Student: The target is myricetin 7/4'-O-methyltransferase 2, from a flowering plant: MESTDVPMASEMFQAQAHIYKHAFSFANSMVLGCAIQLGIPDVIHSHKKPMTLSGLVSELKLPPAKSNGIHRLMRLLVYSGFFATTKFLDDNLENQEGYVLTASSKLLLKSEIPNLSPFARAMVDPVMVNPWQSLGDWFLGNETTPFETAHGASMWEFCDQNPRFNKVFNEAMASDSQMMSLVVKDCKQVFQEMDSLVDVGGGTGLIAKTILAAFPHLKCTVLDLPHVVANMPDTENLKYVGGDMFHSIPSADAILFKHVMHNWSDEDCVKILKRCREAIGDNDEGRKGKVLIIDMVLDRDEDEANMTEVKLIFDVLMMVLLTGRQRTEKEWEKLFLEAGFMNYKITPVFGLRSLIEVFP

The starting design is an 85-residue minibinder: MSASEMYAEAIDLLESLLESDDDDDDDDIASKAQKLQNKAHEADPNSEEAKRALQLLEKAYDKLEKKRARNGDGSNRRRRYRFWS

In silico complex, binder last:
């Protein structure tokens, strides 16, 4: 049937363009990585006015023969929305066209926070790229992840044995997490009515400290593995407890998982949530406790196509690196019900992640 | 129980776990010890008992991780939290 059902020529050329867009998608990330490496966002920022092509070549100290190359690179980056062009009058009152930053390239500045340059550069690091090339062999083989197929070690083992990549990866994760401080400021109603919070997997306590700065009435506990917290100093409002969330979680009004649950299978998430059920209890005001999850929800109706695409790529990334996943609302709901929770509320927090409140 | 008594019991449980061969009860023993240590930490976070209990808890979880890996049921089931933390 398909062999006799040839599409119109216009459909075939559109299909060709569709195929080529995907075949060249790696080039978009490499061009962005190059712009970051050269410091293009930073030099445009420092210039304080629109940056002409000749000004950019001069500021980057590039060979004059590369001027055409930078023009073509910038033309693609302007089309992609990382920069814009604008007309202006120069100091000689002559009409010029120059590059300016967009909201996206303002997030690529070394001088600013948040700064997503470490995340973007990590995704084009050879260690990160190689597992994607192993997807086919992984599907046909017996390794648990494509990362193991490519590198012969789990992600965690590789990081332990490779200080350079461990640093690259940790800086990328810290880079991404800088966006989450904006979530805390916008979620006053979520945190205002509780007295205590456990931050599971909180590491050195960055999100817990951000929450405490915004809500100083809270008592926060970071739960992480014993070696992570071994030398962390407690303060009056922030304590560090060593343990394993699969075995026990300290009691509190709320239990927070920021970017934790997507690392784990459904079976493991249900086990974790059952520990949460045990850990939350009545507070002094008779309120029932809750679980707070900051993670992606794949099937938000209000998401535009580009947002959905990024979330789906993140889901595949979790499969490539680890045994984790992103989840739709129904997939989240199934976990909550299986673990004995009655209700949940999803609050979009602008962009890729949502805040999920889970109630017993 | 006092914080000192809770740490002492947690330490005893963890030392027993580490000195024995692999046992089906090891997960339950580790869970009980962690609950005791968590409770004691609220009252006495910085004592020598707190440090000792934490060191033993780390070793106990290393033992459980190795047991899971040997049995193949922990194939890439990792308890590490640092991804995106």
């Amino acid at each position: 049937m398909e062999s006799t059902d040839v599409p119109m020529a216009s459909e075939m050329f559109q299909a060709q363009a569709h195929i080529y867009k995907h075949a060249f998608s790696f080039a978009n990330s490499m061009v962005l990585g190059c712009a970051i490496q050269l410091g293009i966002p930073d030099v445009i920022h420092s210039h304080k006015k629109p940056m002409t092509l000749s000004g950019l070549v001069s500021e980057l100290k590039l060979p004059p023969a590369k001027s055409n190359g930078i023009h073509r690179l910038m033309r693609l980056l302007v089309y992609s929305g990382f920069f814009a062009t604008t007309k202006f009058l120069d100091d000689n009152l002559e009409n010029q066209e120059g590059y300016v930053l967009t909201a996206s390239s303002k997030l690529l500045l070394k001088s600013e926070i948040p700064n997503l340059s470490p995340f973007a550069r990590a995704m084009v690091d050879p260690v990160m790229v190689n597992p994607w090339q192993s997807l086919g062999d992984w599907f046909l083989g017996n390794e648990t992840t494509p990362f193991e197929t490519a590198h012969g070690a789990s992600m965690w083992e590789f990081c332990d044995q490779n200080p350079r990549f461990n640093k690259v990866f940790n800086e990328a994760m810290a880079s991404d997490s800088q966006m989450m401080s904006l979530v805390v400021k916008d979620c006053k109603q979520v945190f205002q009515e509780m007295d205590s919070l456990v931050d599971v997997g909180g590491g050195t306590g960055l999100i817990a400290k951000t929450i405490l700065a915004a809500f100083p009435h809270l008592k926060c506990t970071v739960l992480d593995l014993p070696h992570v917290v071994a030398n962390m100093p407690d303060t009056e409002n922030l304590k560090y407890v060593g343990g394993d969330m699969f075995h026990s979680i300290p009691s509190a009004d709320a239990i927070l998982f920021k970017h934790v649950m997507h690392n784990w299978s459904d079976e493991d998430c249900v086990k974790i949530l059952k520990r949460c059920r045990e850990a939350i209890g009545d507070n002094d005001e008779g309120r029932k406790g809750k679980v707070l999850i900051i993670d992606m929800v794949l099937d938000r109706d209000e998401d535009e196509a580009n947002m959905t695409e990024v979330k789906l790529i993140f889901d595949v990334l979790m499969m490539v690196l680890l045994t984790g996943r992103q989840r739709t609302e129904k997939e989240w709901e199934k976990l909550f019900l299986e673990a004995g929770f009655m209700n949940y509320k999803i609050t979009p927090v602008f962009g890729l992640r949502s805040l999920i409140e889970v109630f017993p | 129980m006092s914080a000192s008594e809770m740490y002492a019991e947690a330490i005893d449980l963890l030392e027993s776990l580490l000195e024995s061969d692999d046992d089906d009860d090891d997960d339950d023993i580790a869970s009980k010890a962690q609950k005791l240590q968590n409770k004691a930490h609220e009252a006495d976070p910085n004592s020598e008992e707190a440090k000792r209990a934490l060191q033993l808890l780390e070793k106990a979880y290393d033992k459980l991780e190795k047991k899971r890996a040997r049995n193949g049921d922990g194939s890439n089931r990792r308890r590490r939290y640092r991804f995106w933390s």

Where does it sit?

Tutor: Binder helices 2 and 3 lie against target P226, H227 and the stretch from Y240 to S248, while helix 4 reaches toward target W156, N263 and M318. All structures and binding effects here are computed from models, not measured.

Student: Do D to H at position 27 and H to M at position 41 tend to improve or spoil binding?

Tutor: They are predicted to spoil it badly, leaving no reliable pose. Binder D27 only grazes target H247, but H41 hydrogen-bonds to target D234 and the Y240 backbone. Methionine cannot replace those bonds, which may explain the loss.

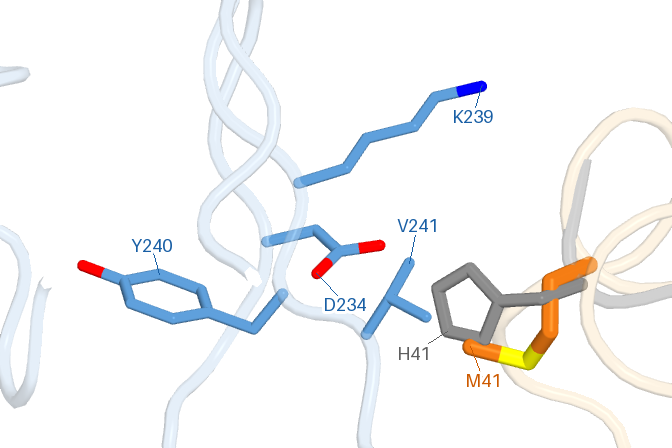
H to M at position 41 near target D234 and Y240, with the old side chain gray, the new one orange and target residues blue. In every panel, a dashed line is a polar contact in that particular model; only those that persist from model to model count as bonds in the text.

Student: What do R to L at position 78 and R to K at position 80 do?

Tutor: They strengthen predicted binding, so this mutant becomes the parent sequence. Binder R78 has no stable contact, whereas leucine finds a hydrophobic partner in target L225. Position 80 leaves target W156 to rest against W264 and hydrogen-bond to T323 and the N263 backbone. Either swap could contribute.

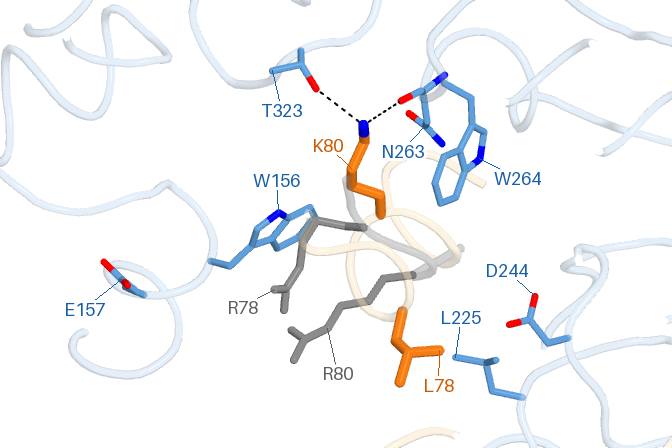
R to L at position 78 and R to K at position 80, near target L225, N263, W264 and T323.

Student: Are Y to W at position 81 and F to H at position 83 expected to increase affinity?

Tutor: No, a decrease is expected. Tryptophan touches more of the target, including V200 and W264, but loses the hydrogen bond to the M245 backbone. The more polar histidine gives up phenylalanine's contacts with target F169, M318, L321 and L322, a plausible cost.

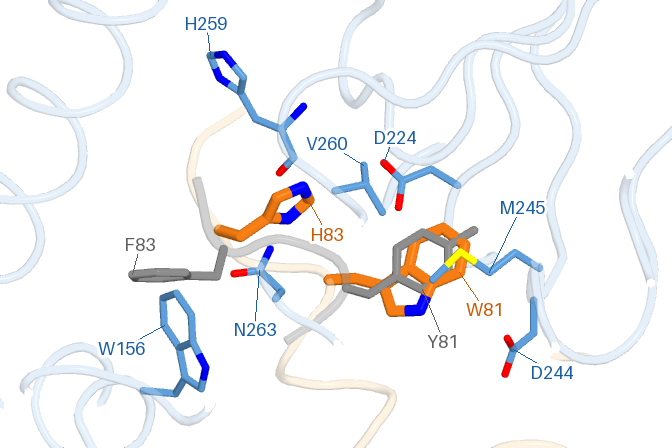
Y to W at position 81 and F to H at position 83, near target W156, M245 and N263.

Student: Suppose someone swaps K to Y at position 35 and L to I at position 54. Is that an upgrade?

Tutor: No, a large predicted downgrade, with no dependable placement. In the parent sequence, K35 touches target S248, and L54 nestles against target P226, A230 and G242. A bulky ring or a differently branched side chain might fit poorly.

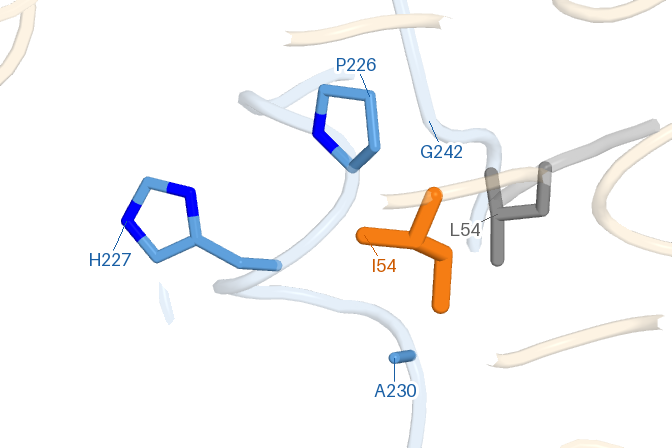
L to I at position 54, near target P226, A230 and G242.

Student: Do R to W at position 77 and W to G at position 84 help or hurt?

Tutor: They hurt in the model, and the binder shifts. Position 77 loses its salt bridge to target D244 and moves to S154 and E157. Glycine has no side chain to replace tryptophan's broad contact with target F119, M173, F314 and M318. Both losses probably matter.

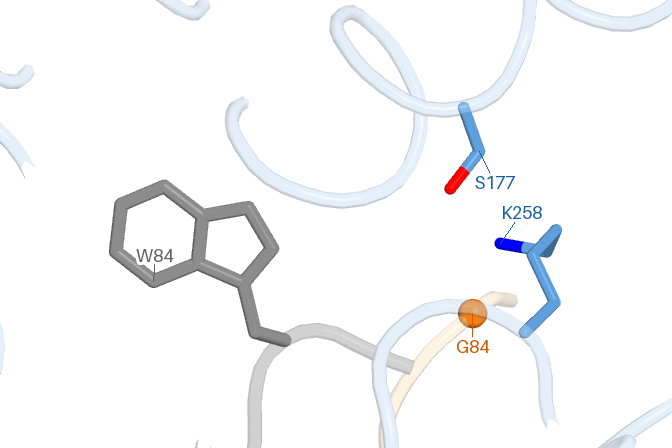
W to G at position 84 near target S177 and K258, with the old binder laid onto the new pose.

Student: What happens with L to M at position 54 and Y to A at position 61?

Tutor: Predicted binding weakens sharply, and the pose becomes uncertain. Binder Y61 covers target P226, G243, D244 and H247 and hydrogen-bonds to the D244 backbone. Alanine is probably too small for that job, though methionine may also disturb the neighboring contact with P226.

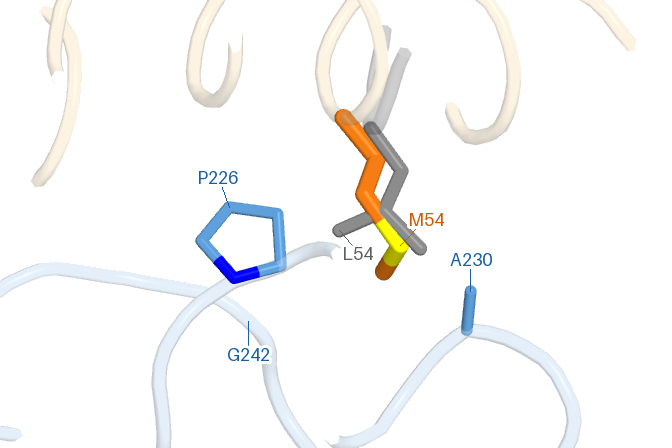
L to M at position 54, near target P226, A230 and G242.

Student: Should affinity rise with N to R at position 76, L to A at position 78, K to R at position 80 and R to K at position 82?

Tutor: No, it is expected to fall. Position 76 loses target W156, while 78 and 80 move there, abandoning L225 and the hydrogen bonds to N263 and T323. Position 82 gains backbone hydrogen bonds but trades a salt bridge with target D224 for possible repulsion from K258.

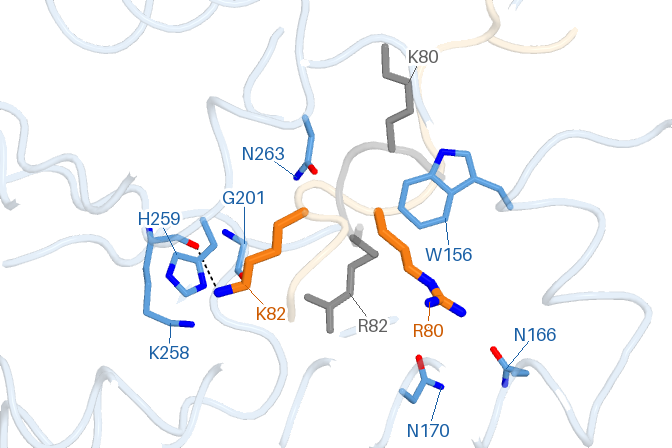
K to R at position 80 and R to K at position 82, near target W156, G201 and K258.

Student: Would D to S at position 27, S to H at position 31, N to L at position 38 and S to P at position 85 be an upgrade?

Tutor: No, the prediction is far worse, without a credible pose. The parent sequence hydrogen-bonds through D27 to target H247 and through N38 to target S248, while S85 makes only glancing contacts. Histidine may crowd H247 where small S31 fits, but no single cause is isolated.

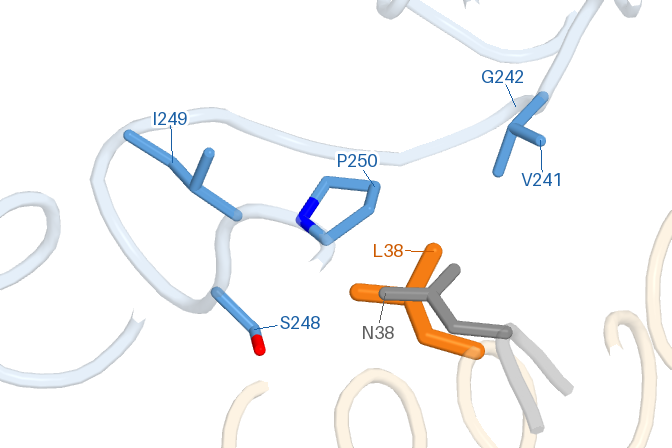
N to L at position 38, near target V241, S248 and P250.

Student: Do Y to F at position 61 and L to R at position 64 improve or spoil things?

Tutor: They spoil predicted binding severely, and no pose is trustworthy. Phenylalanine lacks the hydroxyl that likely bonds to the target D244 backbone. Arginine also brings a long, charged side chain where leucine just brushes target H247.

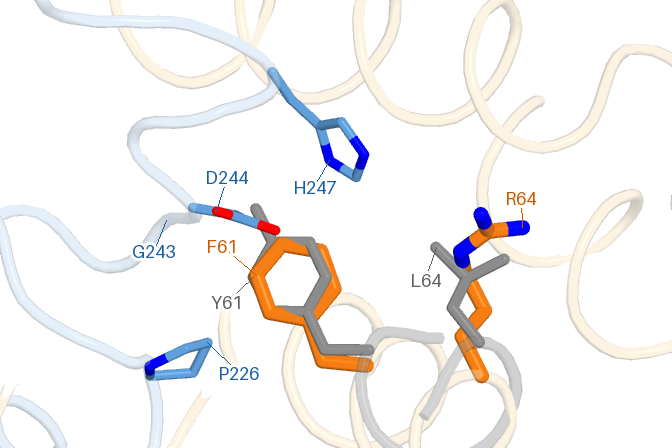
Y to F at position 61 and L to R at position 64, near target D244 and H247.

Student: What about E to K at position 42, L to I at position 54, K to R at position 80 and F to L at position 83?

Tutor: Modelled binding weakens greatly, with no convincing placement. Binder E42 makes a backbone hydrogen bond with target K239, which lysine might repel. The swaps also put at risk L54's fit against target P226, K80's hydrogen bonds and F83's hydrophobic contacts.

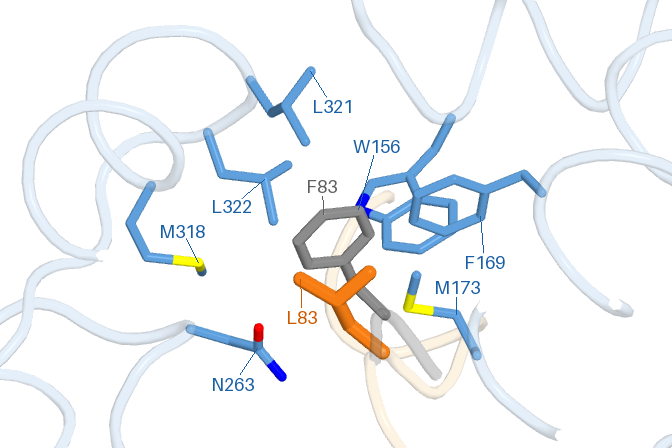
F to L at position 83, near target F169, M318, L321 and L322.

Student: Is higher affinity expected from S to T at position 31, N to I at position 38, Y to W at position 81 and F to H at position 83?

Tutor: Yes, an increase is expected, making this the parent sequence. Threonine adds a hydrogen bond to target H247, and isoleucine exchanges one with S248 for hydrophobic contact with V241 and P250. Binder W81 spreads across target L225, M245 and W264, and H83 bonds to the G201 backbone. Those last two swaps lose ground as a pair on the same parent sequence, so T31, I38 or both appear to tip the balance.

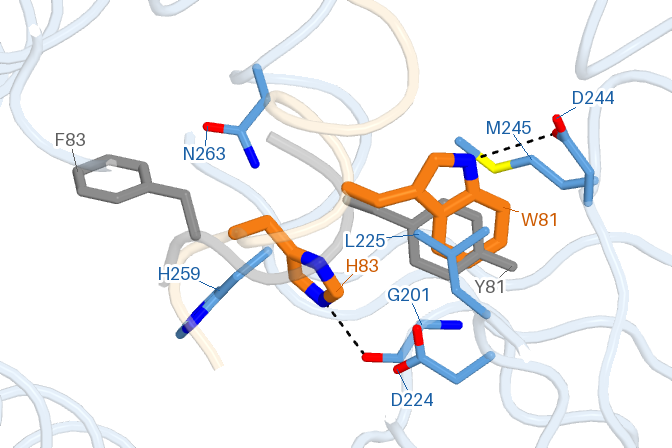
Y to W at position 81 and F to H at position 83, near target G201, L225 and M245.

Student: Suppose we take L to E at position 54, R to Q at position 79, K to E at position 80 and H to Y at position 83. An upgrade?

Tutor: No, a predicted downgrade. Binder Y83 reaches the hydrophobic patch around target M318, and Q79 gains contact with W264. However, E54 loses target P226 and A230 while bonding to the G242 backbone, and E80 sits near negatively charged D224. These costs may outweigh the gains.

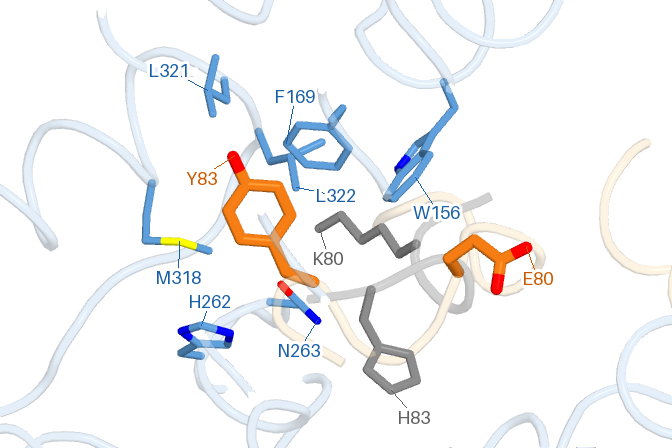
K to E at position 80 and H to Y at position 83, near target W156, F169 and M318.

Student: Do E to K at position 58 and K to I at position 80 tend to help?

Tutor: They tend to spoil predicted binding, by a lot. Binder K58 still touches target P226 and H227 but loses glutamate's hydrogen bonds to H227. Position 80 goes from skimming target W156 to lying against N263 and W264, so the lost bonds seem the likelier cause.

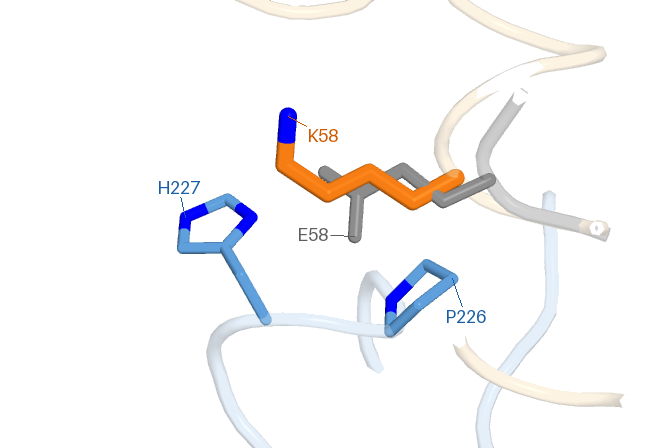
E to K at position 58, near target P226 and H227.

Student: What do A to T at position 43 and R to A at position 79 do?

Tutor: They strengthen predicted binding, and both are kept. Position 43 has no lasting target contact either way. Alanine settles against target W156 where arginine had no regular partner, and binder K80 regains its bond to the N263 backbone. Removing bulk may help helix 4 seat, though the swaps are not separated.

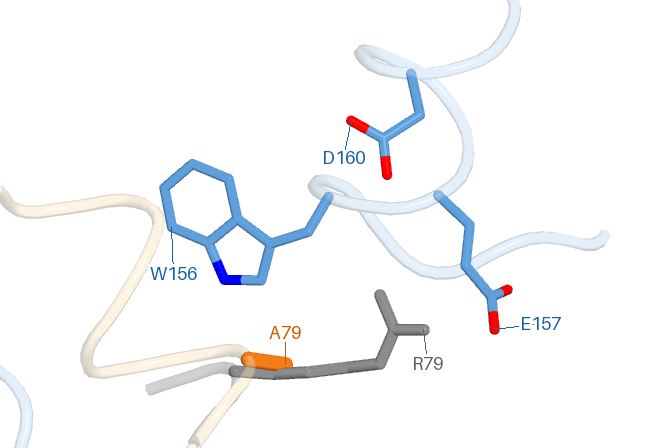
R to A at position 79, near target W156, E157 and D160.

Student: Which design is best overall?

Tutor: That last mutant, predicted to bind far better than the start, with a confidently modelled interface: MSASEMYAEAIDLLESLLESDDDDDDDDIATKAQKLQIKAHETDPNSEEAKRALQLLEKAYDKLEKKRARNGDGSNRLAKWRHWS

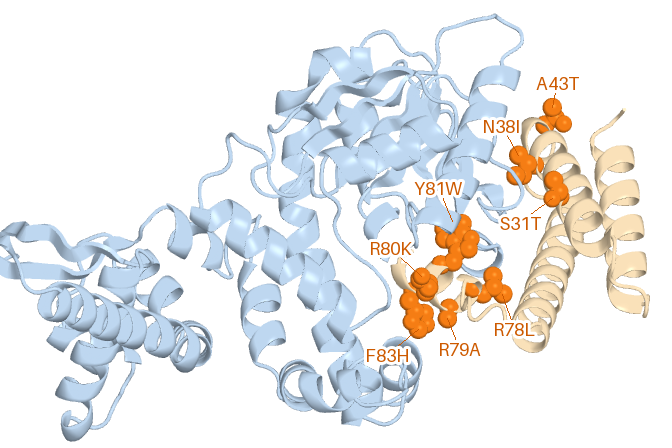
The final complex, with the target pale blue, the binder pale orange and side chains that differ from the start as orange spheres.

Student: So what does this target want from a binder?

Tutor: On helix 2, the predictions favor a small hydroxyl-bearing residue at 31 for target H247, hydrophobic I38 for V241 and P250, and hydrogen bonding from Q34 and H41. On helix 3, they favor L54 against target P226, acidic E58 for H227, and Y61 for the D244 backbone.

On helix 4, they favor positive R77 near a target aspartate, L78 against L225, small A79 beside W156, and K80 reaching N263. Large aromatics at 81 and 84 cover the hydrophobic surfaces around target M245 and M318.

They disfavor reversing the charge at 58 or 80, stripping the side chain from 84, and replacing H41, L54 or Y61. Each of those warnings comes from combined swaps, so the individual blame remains an inference.